Designing a minibinder against a Nostocales effector-associated domain

This site asks a binder to cover nonpolar side chains on neighboring helices while accommodating the lysines, carboxylates and polar loops around them. Any polar group buried along the way gives up water and needs a partner in return. The target is an effector-associated domain-containing protein from Nostocales, possibly just one domain of it, and the binder is an 84-residue helical miniprotein. All structures and outcomes here are computed by a prediction model, and none is measured.

Target sequence: MKNIHLSGKQHQKLQEAFIDAFPNKFSLEEMLLVKLEKNLNVIVVGSDLKEIVFRLIQKAKSEGWLKDLVDAAHKSNPGI

Starting binder: PTRQQRYRLIRNIKLSFLRALISSGASNRTIRRRTKAYLKFFAVKLIIIEQEEGEGEQEQEEEELEEIAEELEEELEEILEEEQ

This is the structural model for those sequences.
């Protein structure tokens, strides 16, 4: 298990991608539940989408599933 | 794996993705948003793979992938403007 390092620029691009692909909390919740079997409301606390996305990325990085998160989001957007 | 090979791969993925999205009848706004997201996710995914497989690899390769993705995003914008 390797700790992935994203520069500040790369991290910002990833946040923008999540917001572009999942423009509301519900779509993000659905992706996480369906693709990763994770509950967004347990993982992060927040009501602002930008804050939620920021914290989600940090959580995935610290817990070691950042690659899985990015892959799931990529496959969800757009249709395969 | 050269810069040109990576560009060609990303470009080919972009074209097939764009064709599928246009065929679905999505609006230009939706196409632009989803294609930009797709390219950004793909670029970050490649960076993560490089870090896992190429321990001690150069930051230059990661920046190169980001630049290629940005160039393709600009090409997407030009294509969508022509479709109007």
């Amino acid at each position: 298990m390797k700790n992935i390092h994203l520069s500040g620029k790369q991290h910002q691009k990833l946040q923008e991608a999540f917001i572009d692909a999942f423009p509301n909390k519900f779509s993000l919740e659905e992706m996480l539940l369906v693709k990763l079997e994770k509950n967004l409301n347990v993982i992060v606390v927040g009501s602002d989408l930008k804050e939620i996305v920021f914290r989600l990325i940090q959580k995935a990085k610290s817990e070691g599933w950042l690659k899985d998160l990015v892959d799931a989001a990529h496959k969800s957007n757009p249709g395969i | 794996p050269t810069r040109q090979q990576r560009y060609r791969l990303i470009r080919n993925i972009k074209l097939s993705f764009l064709r599928a999205l246009i065929s679905s009848g999505a609006s230009n706004r939706t196409i632009r948003r989803r294609t930009k997201a797709y390219l950004k996710f793909f670029a970050v995914k490649l960076i993560i793979i490089e870090q896992e497989e190429g321990e001690g690899e150069q930051e230059q390769e990661e920046e190169e992938l980001e630049e290629i993705a940005e160039e393709l995003e600009e090409e997407l914008e030009e294509i969508l403007e022509e479709e109007q």

Substitutions are always in the binder. Each trial is compared with the reference, the best design up to that point, which changes only when a variant ranks better.

Trial 1. F41K and V44I alter helix 2, where Phe41 sits among target Leu14, Ala17, Phe18, Ala21, Ala73 and His74, and Val44 meets target Leu14 and Val70. The pair ranks far worse, and the complex cannot be modelled reliably. Burying lysine in a nonpolar pocket is the likelier problem, although the two effects are not separated.

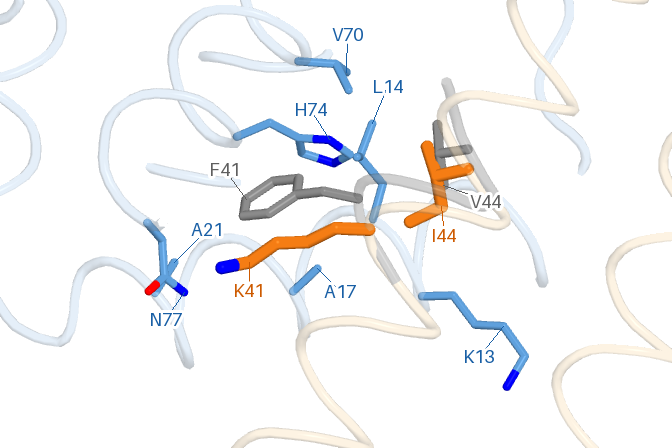
F41K and V44I near target Leu14, Ala17, Ala21, Val70 and His74, with old side chains gray, new ones orange and target residues blue. Only one of the repeated predictions is pictured each time, with dashes for its possible hydrogen bonds; the text goes by what most predictions agree on, which may be fewer bonds.

Trial 2. I48R replaces a helix 2 side chain that lies against target Ile4, Leu66, Lys67 and Val70. Predicted binding is greatly reduced, with no dependable placement of the binder. Arginine probably suits neither the hydrophobic patch nor the positive charge of Lys67.

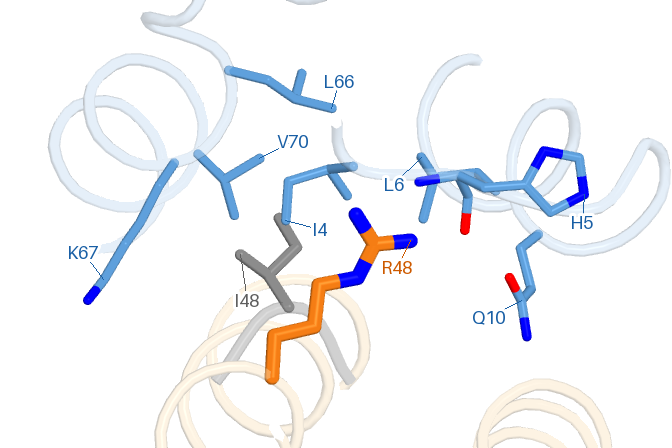
I48R, laid onto the earlier design's pose, near target Ile4, Leu66, Lys67 and Val70.

Trial 3. R34Q and Y38H come together in helix 2. Arg34 touches target Pro78 and hydrogen-bonds through its backbone to target Asn77, while Tyr38 rests on target His74 and Pro78. The combination is computed to be favorable, and both substitutions are carried forward. His38 hydrogen-bonds to His74, whereas Gln34 only grazes target Asp20, Ala21, Asn77 and Pro78. Smaller polar side chains may fit this edge better, but the credit cannot be divided.

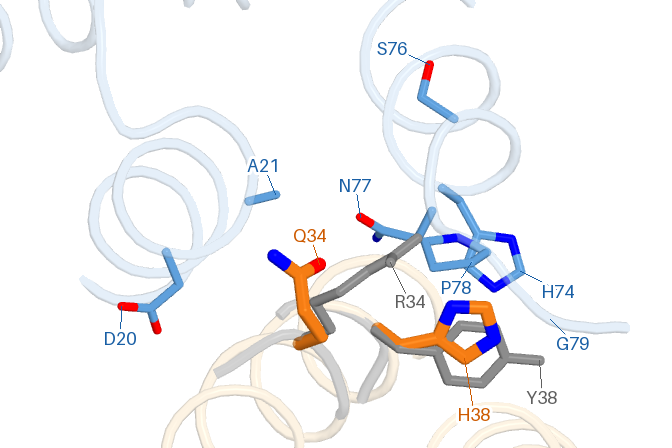
R34Q and Y38H near target Asp20, Ala21, His74, Asn77 and Pro78.

Trial 4. Q51M changes a helix 2 glutamine that contacts target Ile4 and hydrogen-bonds to the backbone of target His5. The predicted effect is negative. Methionine leans on His5 but keeps neither original interaction, suggesting that nonpolar contact is a poor exchange for that hydrogen bond.

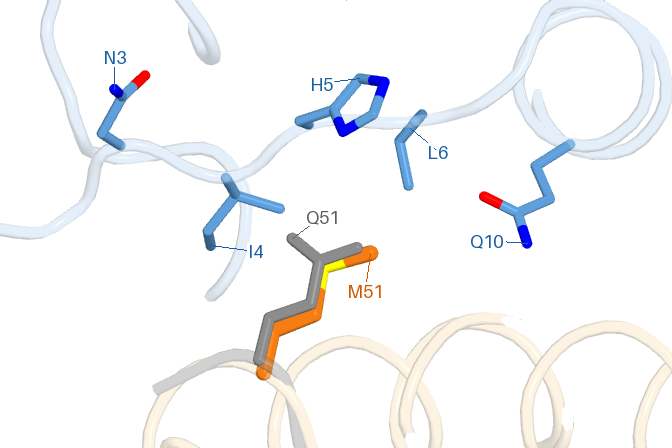
Q51M beside target Ile4, His5 and Leu6.

Trial 5. F42D substitutes a helix 2 ring that rests against target His74. The variant ranks worse. Aspartate hardly reaches the histidine and is probably too short and polar to cover it. Binder Ile48 also loses target Leu66, and binder Glu70 loses its salt bridge to target Lys13.

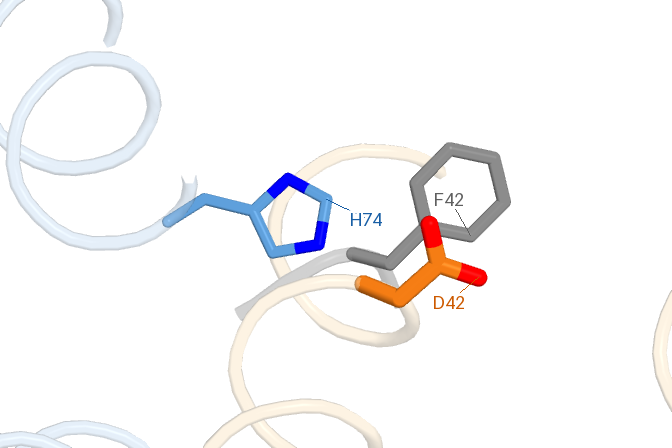
F42D beside target His74.

Trial 6. F41Y adds a hydroxyl to the pocket-filling ring, which in this reference also touches target Phe22, and E73Q neutralizes a helix 3 residue with no persistent target contact. Together they are computed to be strongly unfavorable, leaving the binder's position uncertain. The pocket may lack room or a partner for the hydroxyl, though E73Q could contribute.

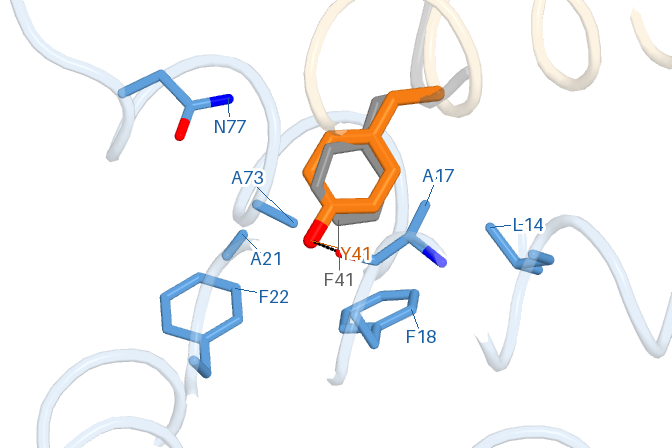
F41Y among target Leu14, Ala17, Phe18, Ala21, Phe22 and Ala73.

Trial 7. S24R lengthens a helix 1 residue that makes no regular contact with the target. Predicted binding is improved, and this variant becomes the reference. Arg24 lies against target Pro78 and hydrogen-bonds to its backbone, so the gain plausibly comes from reaching a loop that serine cannot.

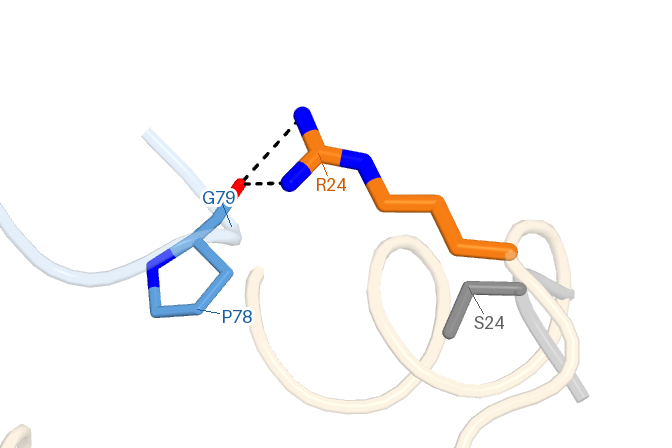
S24R near target Pro78 and Gly79.

Trial 8. Q51E swaps an amide for a carboxylate at the residue that meets target Ile4 and the His5 backbone. The predicted effect is strongly negative. Glu51 keeps both interactions, although binder Glu52 loses contact with Ile4. The contacts explain little, but the new charge may be costly to shield from water, especially beside Glu52.

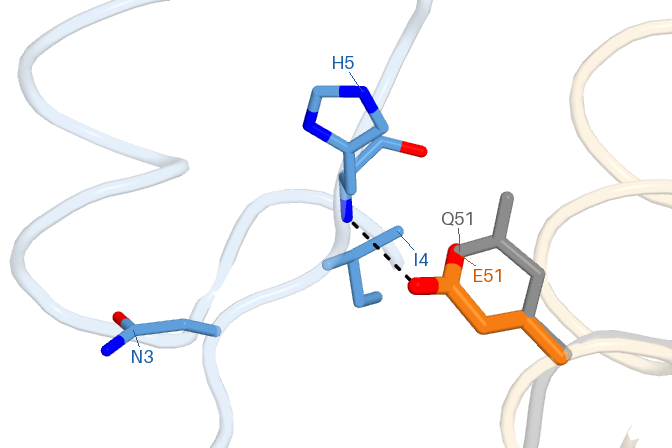
Q51E beside target Asn3, Ile4 and His5.

Trial 9. K45L replaces the helix 2 lysine that forms a salt bridge with target Asp71. Predicted binding is reduced. Leucine touches target Val70 and Asp71, but this apparently does not make up for the lost charge pair. Binder Arg33 also stops resting against target Asp20.

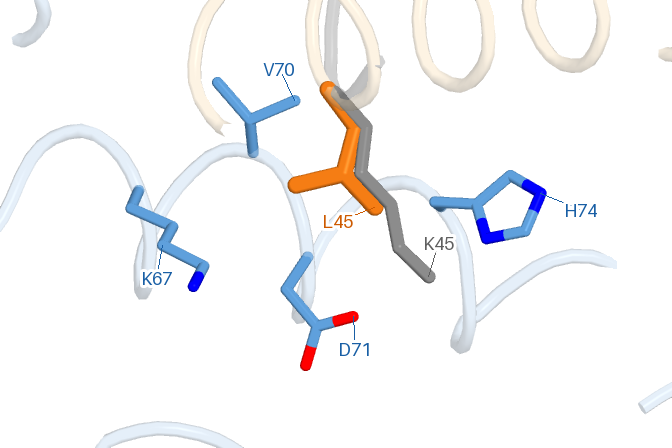
K45L near target Lys67, Val70, Asp71 and His74.

Trial 10. A26Y, in the loop after helix 1, accompanies E53A, in helix 2; neither original residue has a lasting target contact. The pair ranks far better, and both are kept in the reference. The new side chains do not engage the target either. Instead, binder Arg33 gains a salt bridge to target Asp20, and binder Gln34 and the His38 backbone gain hydrogen bonds to target Asn77. An indirect effect on how helix 2 sits is plausible, but neither substitution is isolated.

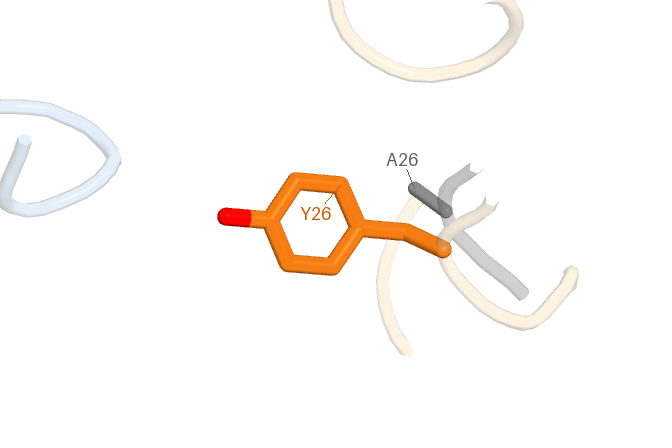
A26Y, with no target residue close enough to be drawn.

Trial 11. K45L and Q51E together alter the binder's partners for target Asp71 and for target Ile4 and His5. The result is computed to be highly unfavorable. Leu45 again trades the salt bridge for contact with target Val70 and Asp71, while Glu51 keeps the glutamine's contacts. All the bonds gained in trial 10 disappear, suggesting that the disturbance travels along helix 2.

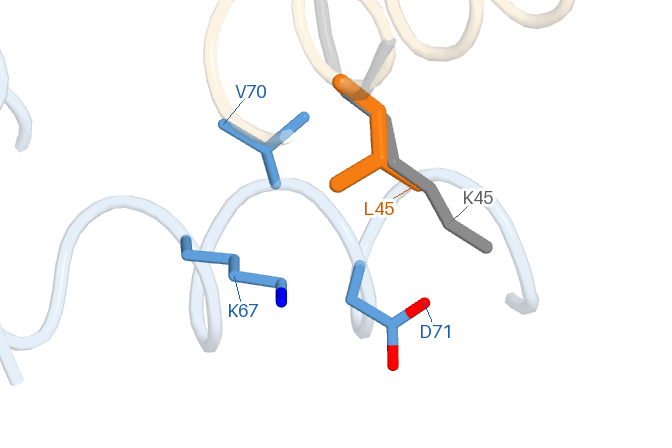
K45L near target Lys67, Val70 and Asp71.

Trial 12. F17L shrinks a helix 1 side chain that lies against target Asn77 and Pro78, and K45L removes the partner of target Asp71. Predicted binding is sharply reduced. Leu17 no longer holds the loop, Leu45 meets target Val70 and Asp71, and binder Gln34 and His38 lose their hydrogen bonds to Asn77. The phenylalanine may steady this loop, but its share of the loss is unresolved.

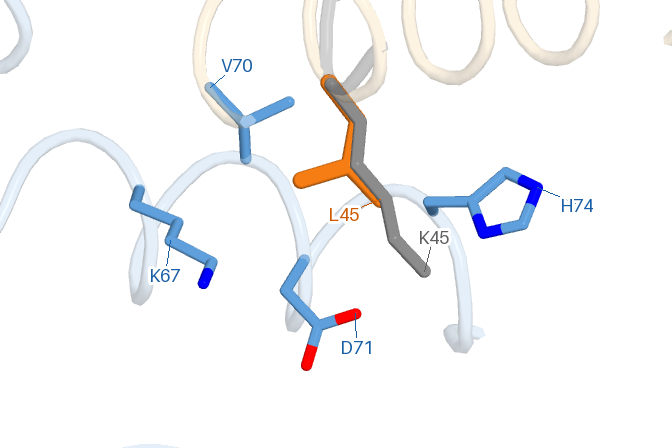
K45L with target Lys67, Val70, Asp71 and His74.

Trial 13. A20R puts a long, charged side chain at a helix 1 position with no sustained target contact. Predicted binding is essentially unchanged, so the reference stays. Arg20 finds no partner on the target, which suggests that added length and charge do little here.

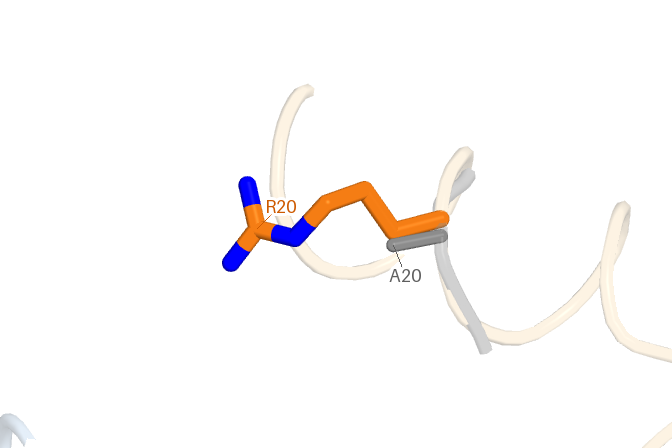
A20R, with no target residue within drawing range.

Trial 14. H38Y restores the starting tyrosine in place of a histidine that now touches and hydrogen-bonds to target His74 and Asn77. The reversion ranks worse. Tyrosine contacts both, and target Ile80 too, but hydrogen-bonds to neither. Binder Gln34 loses its bond to Asn77, and binder Arg33 trades its salt bridge with target Asp20 for a backbone hydrogen bond. Histidine's advantage in this background probably lies in its ring nitrogens.

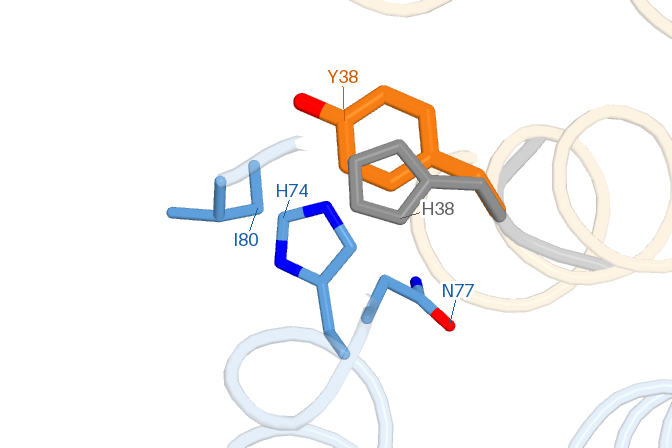
H38Y near target His74, Asn77 and Ile80.

Trial 15. Q51S shortens the side chain that reaches target Ile4 and the His5 backbone. The predicted effect is negative and large. Ser51 keeps no stable contact, so a polar group alone seems insufficient without glutamine's length. New contacts from binder Lys40 to target Glu16, and from binder Glu62 to target Ser7 and Gln10, do not compensate.

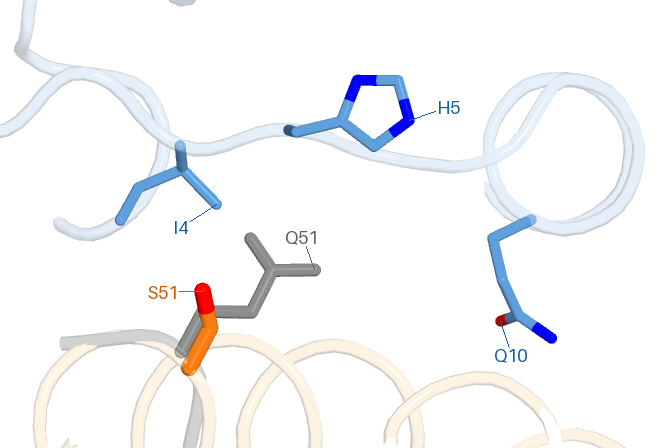
Q51S near target Ile4, His5 and Gln10.

Trial 16. K14A trims a helix 1 lysine that has no consistent contact with the target. It is computed to be unfavorable. Ala14 makes no contact either, yet the Arg33 salt bridge and Gln34 hydrogen bond to target Asp20 are lost, along with the His38 backbone bond to target Asn77. The lysine may support the binder's own structure, though the contacts do not establish this.

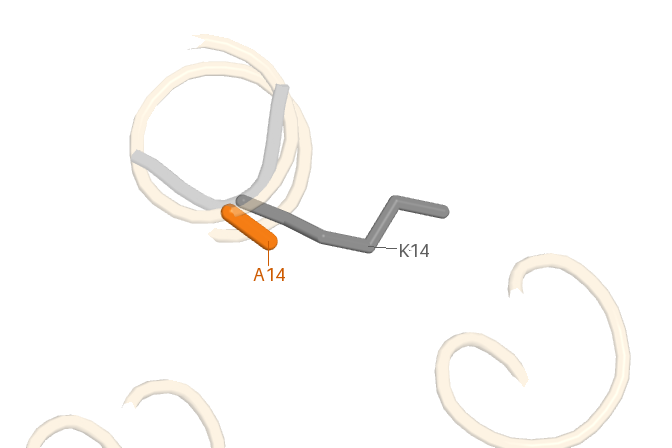
K14A, with no target residue near enough to appear.

Trial 17. K40Q neutralizes a helix 2 residue lying against target Lys13 and Ala17, while Q51E charges the one beside target Ile4 and His5. The variant ranks worse. Both keep their contacts, and Gln40 adds a hydrogen bond to target Gln10 as binder Glu62 loses its own. The loss is milder than in the earlier Q51E variants, so K40Q may soften it, but K40Q is not tested alone.

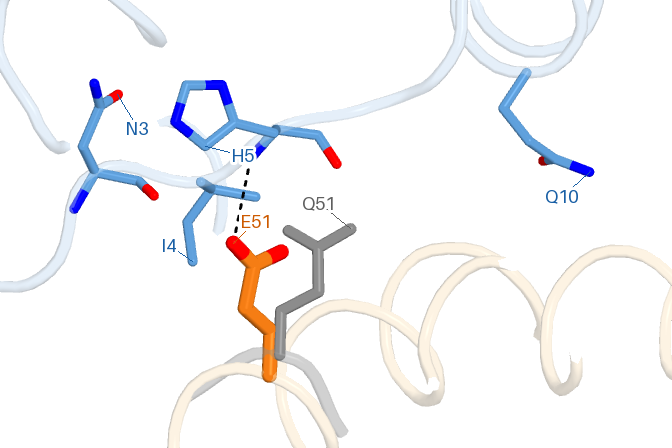
Q51E near target Asn3, Ile4, His5 and Gln10.

Trial 18. F42M replaces the ring against target His74, and Q51E again changes the partner of target Ile4 and His5. Predicted binding is much reduced. Met42 only brushes His74, Glu51 retains its contacts, and binder Arg33 and Gln34 lose polar bonds to the target. Like aspartate, methionine seems to cover the histidine poorly, although Q51E could account for the whole loss.

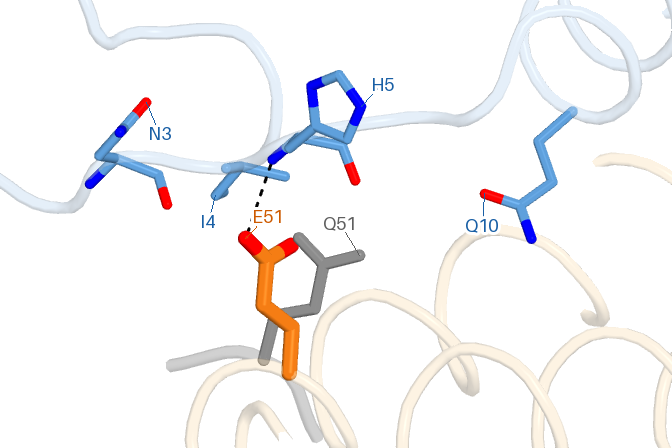
Q51E with target Asn3, Ile4, His5 and Gln10.

Trial 19. Q51E is tried alone on the current reference, where glutamine still meets target Ile4 and the His5 backbone. It ranks far worse. Glu51 preserves those interactions and adds contact with His5, while binder Lys40 and Glu62 rearrange their target contacts. With the local bond intact, charge remains the likeliest explanation.

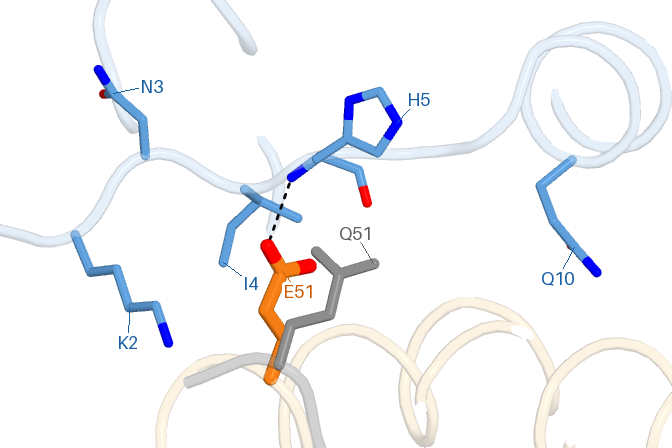
Q51E near target Lys2, Asn3, Ile4, His5 and Gln10.

The best design overall comes from trial 10 and carries S24R, A26Y, R34Q, Y38H and E53A. It ranks far better than the start, and its interface is predicted with confidence.

Final binder: PTRQQRYRLIRNIKLSFLRALISRGYSNRTIRRQTKAHLKFFAVKLIIIEQEAGEGEQEQEEEELEEIAEELEEELEEILEEEQ

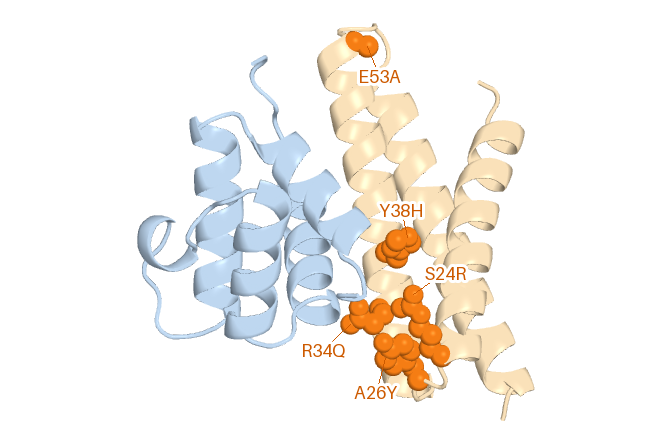
The final complex, with the target pale blue, the binder pale orange and the side chains that differ from the start as orange spheres.

For this target, the predictions favor a helix with a nonpolar center. On the binder, that means phenylalanine at 41 for the pocket around target Leu14 and Phe18, aliphatic residues at 44 and 48 for the patch from target Leu14 and Val70 to Ile4 and Leu66, and an aromatic ring at 42 over target His74. Variants with a charge at 41, 42 or 48, or with tyrosine at 41, all rank worse, though position 41 is never changed alone.

Around that center, the predictions favor matched polar groups: binder Lys45 for target Asp71, His38 and Gln34 for the target's His74 and Asn77 region, and a long, neutral Gln51 for the target's His5 backbone. Leucine at 45, tyrosine at 38, and glutamate, serine or methionine at 51 are best avoided. Binder Arg33 and Glu52 pair with target Asp20 and Lys67, and binder Phe17 rests on target Pro78, although none is tested in isolation.

Finally, the predictions favor keeping binder Arg24, whose Pro78 contact does not persist in the final model, along with Lys14 and the Tyr26 and Ala53 pair. Residues that do not touch this target can still change predicted binding.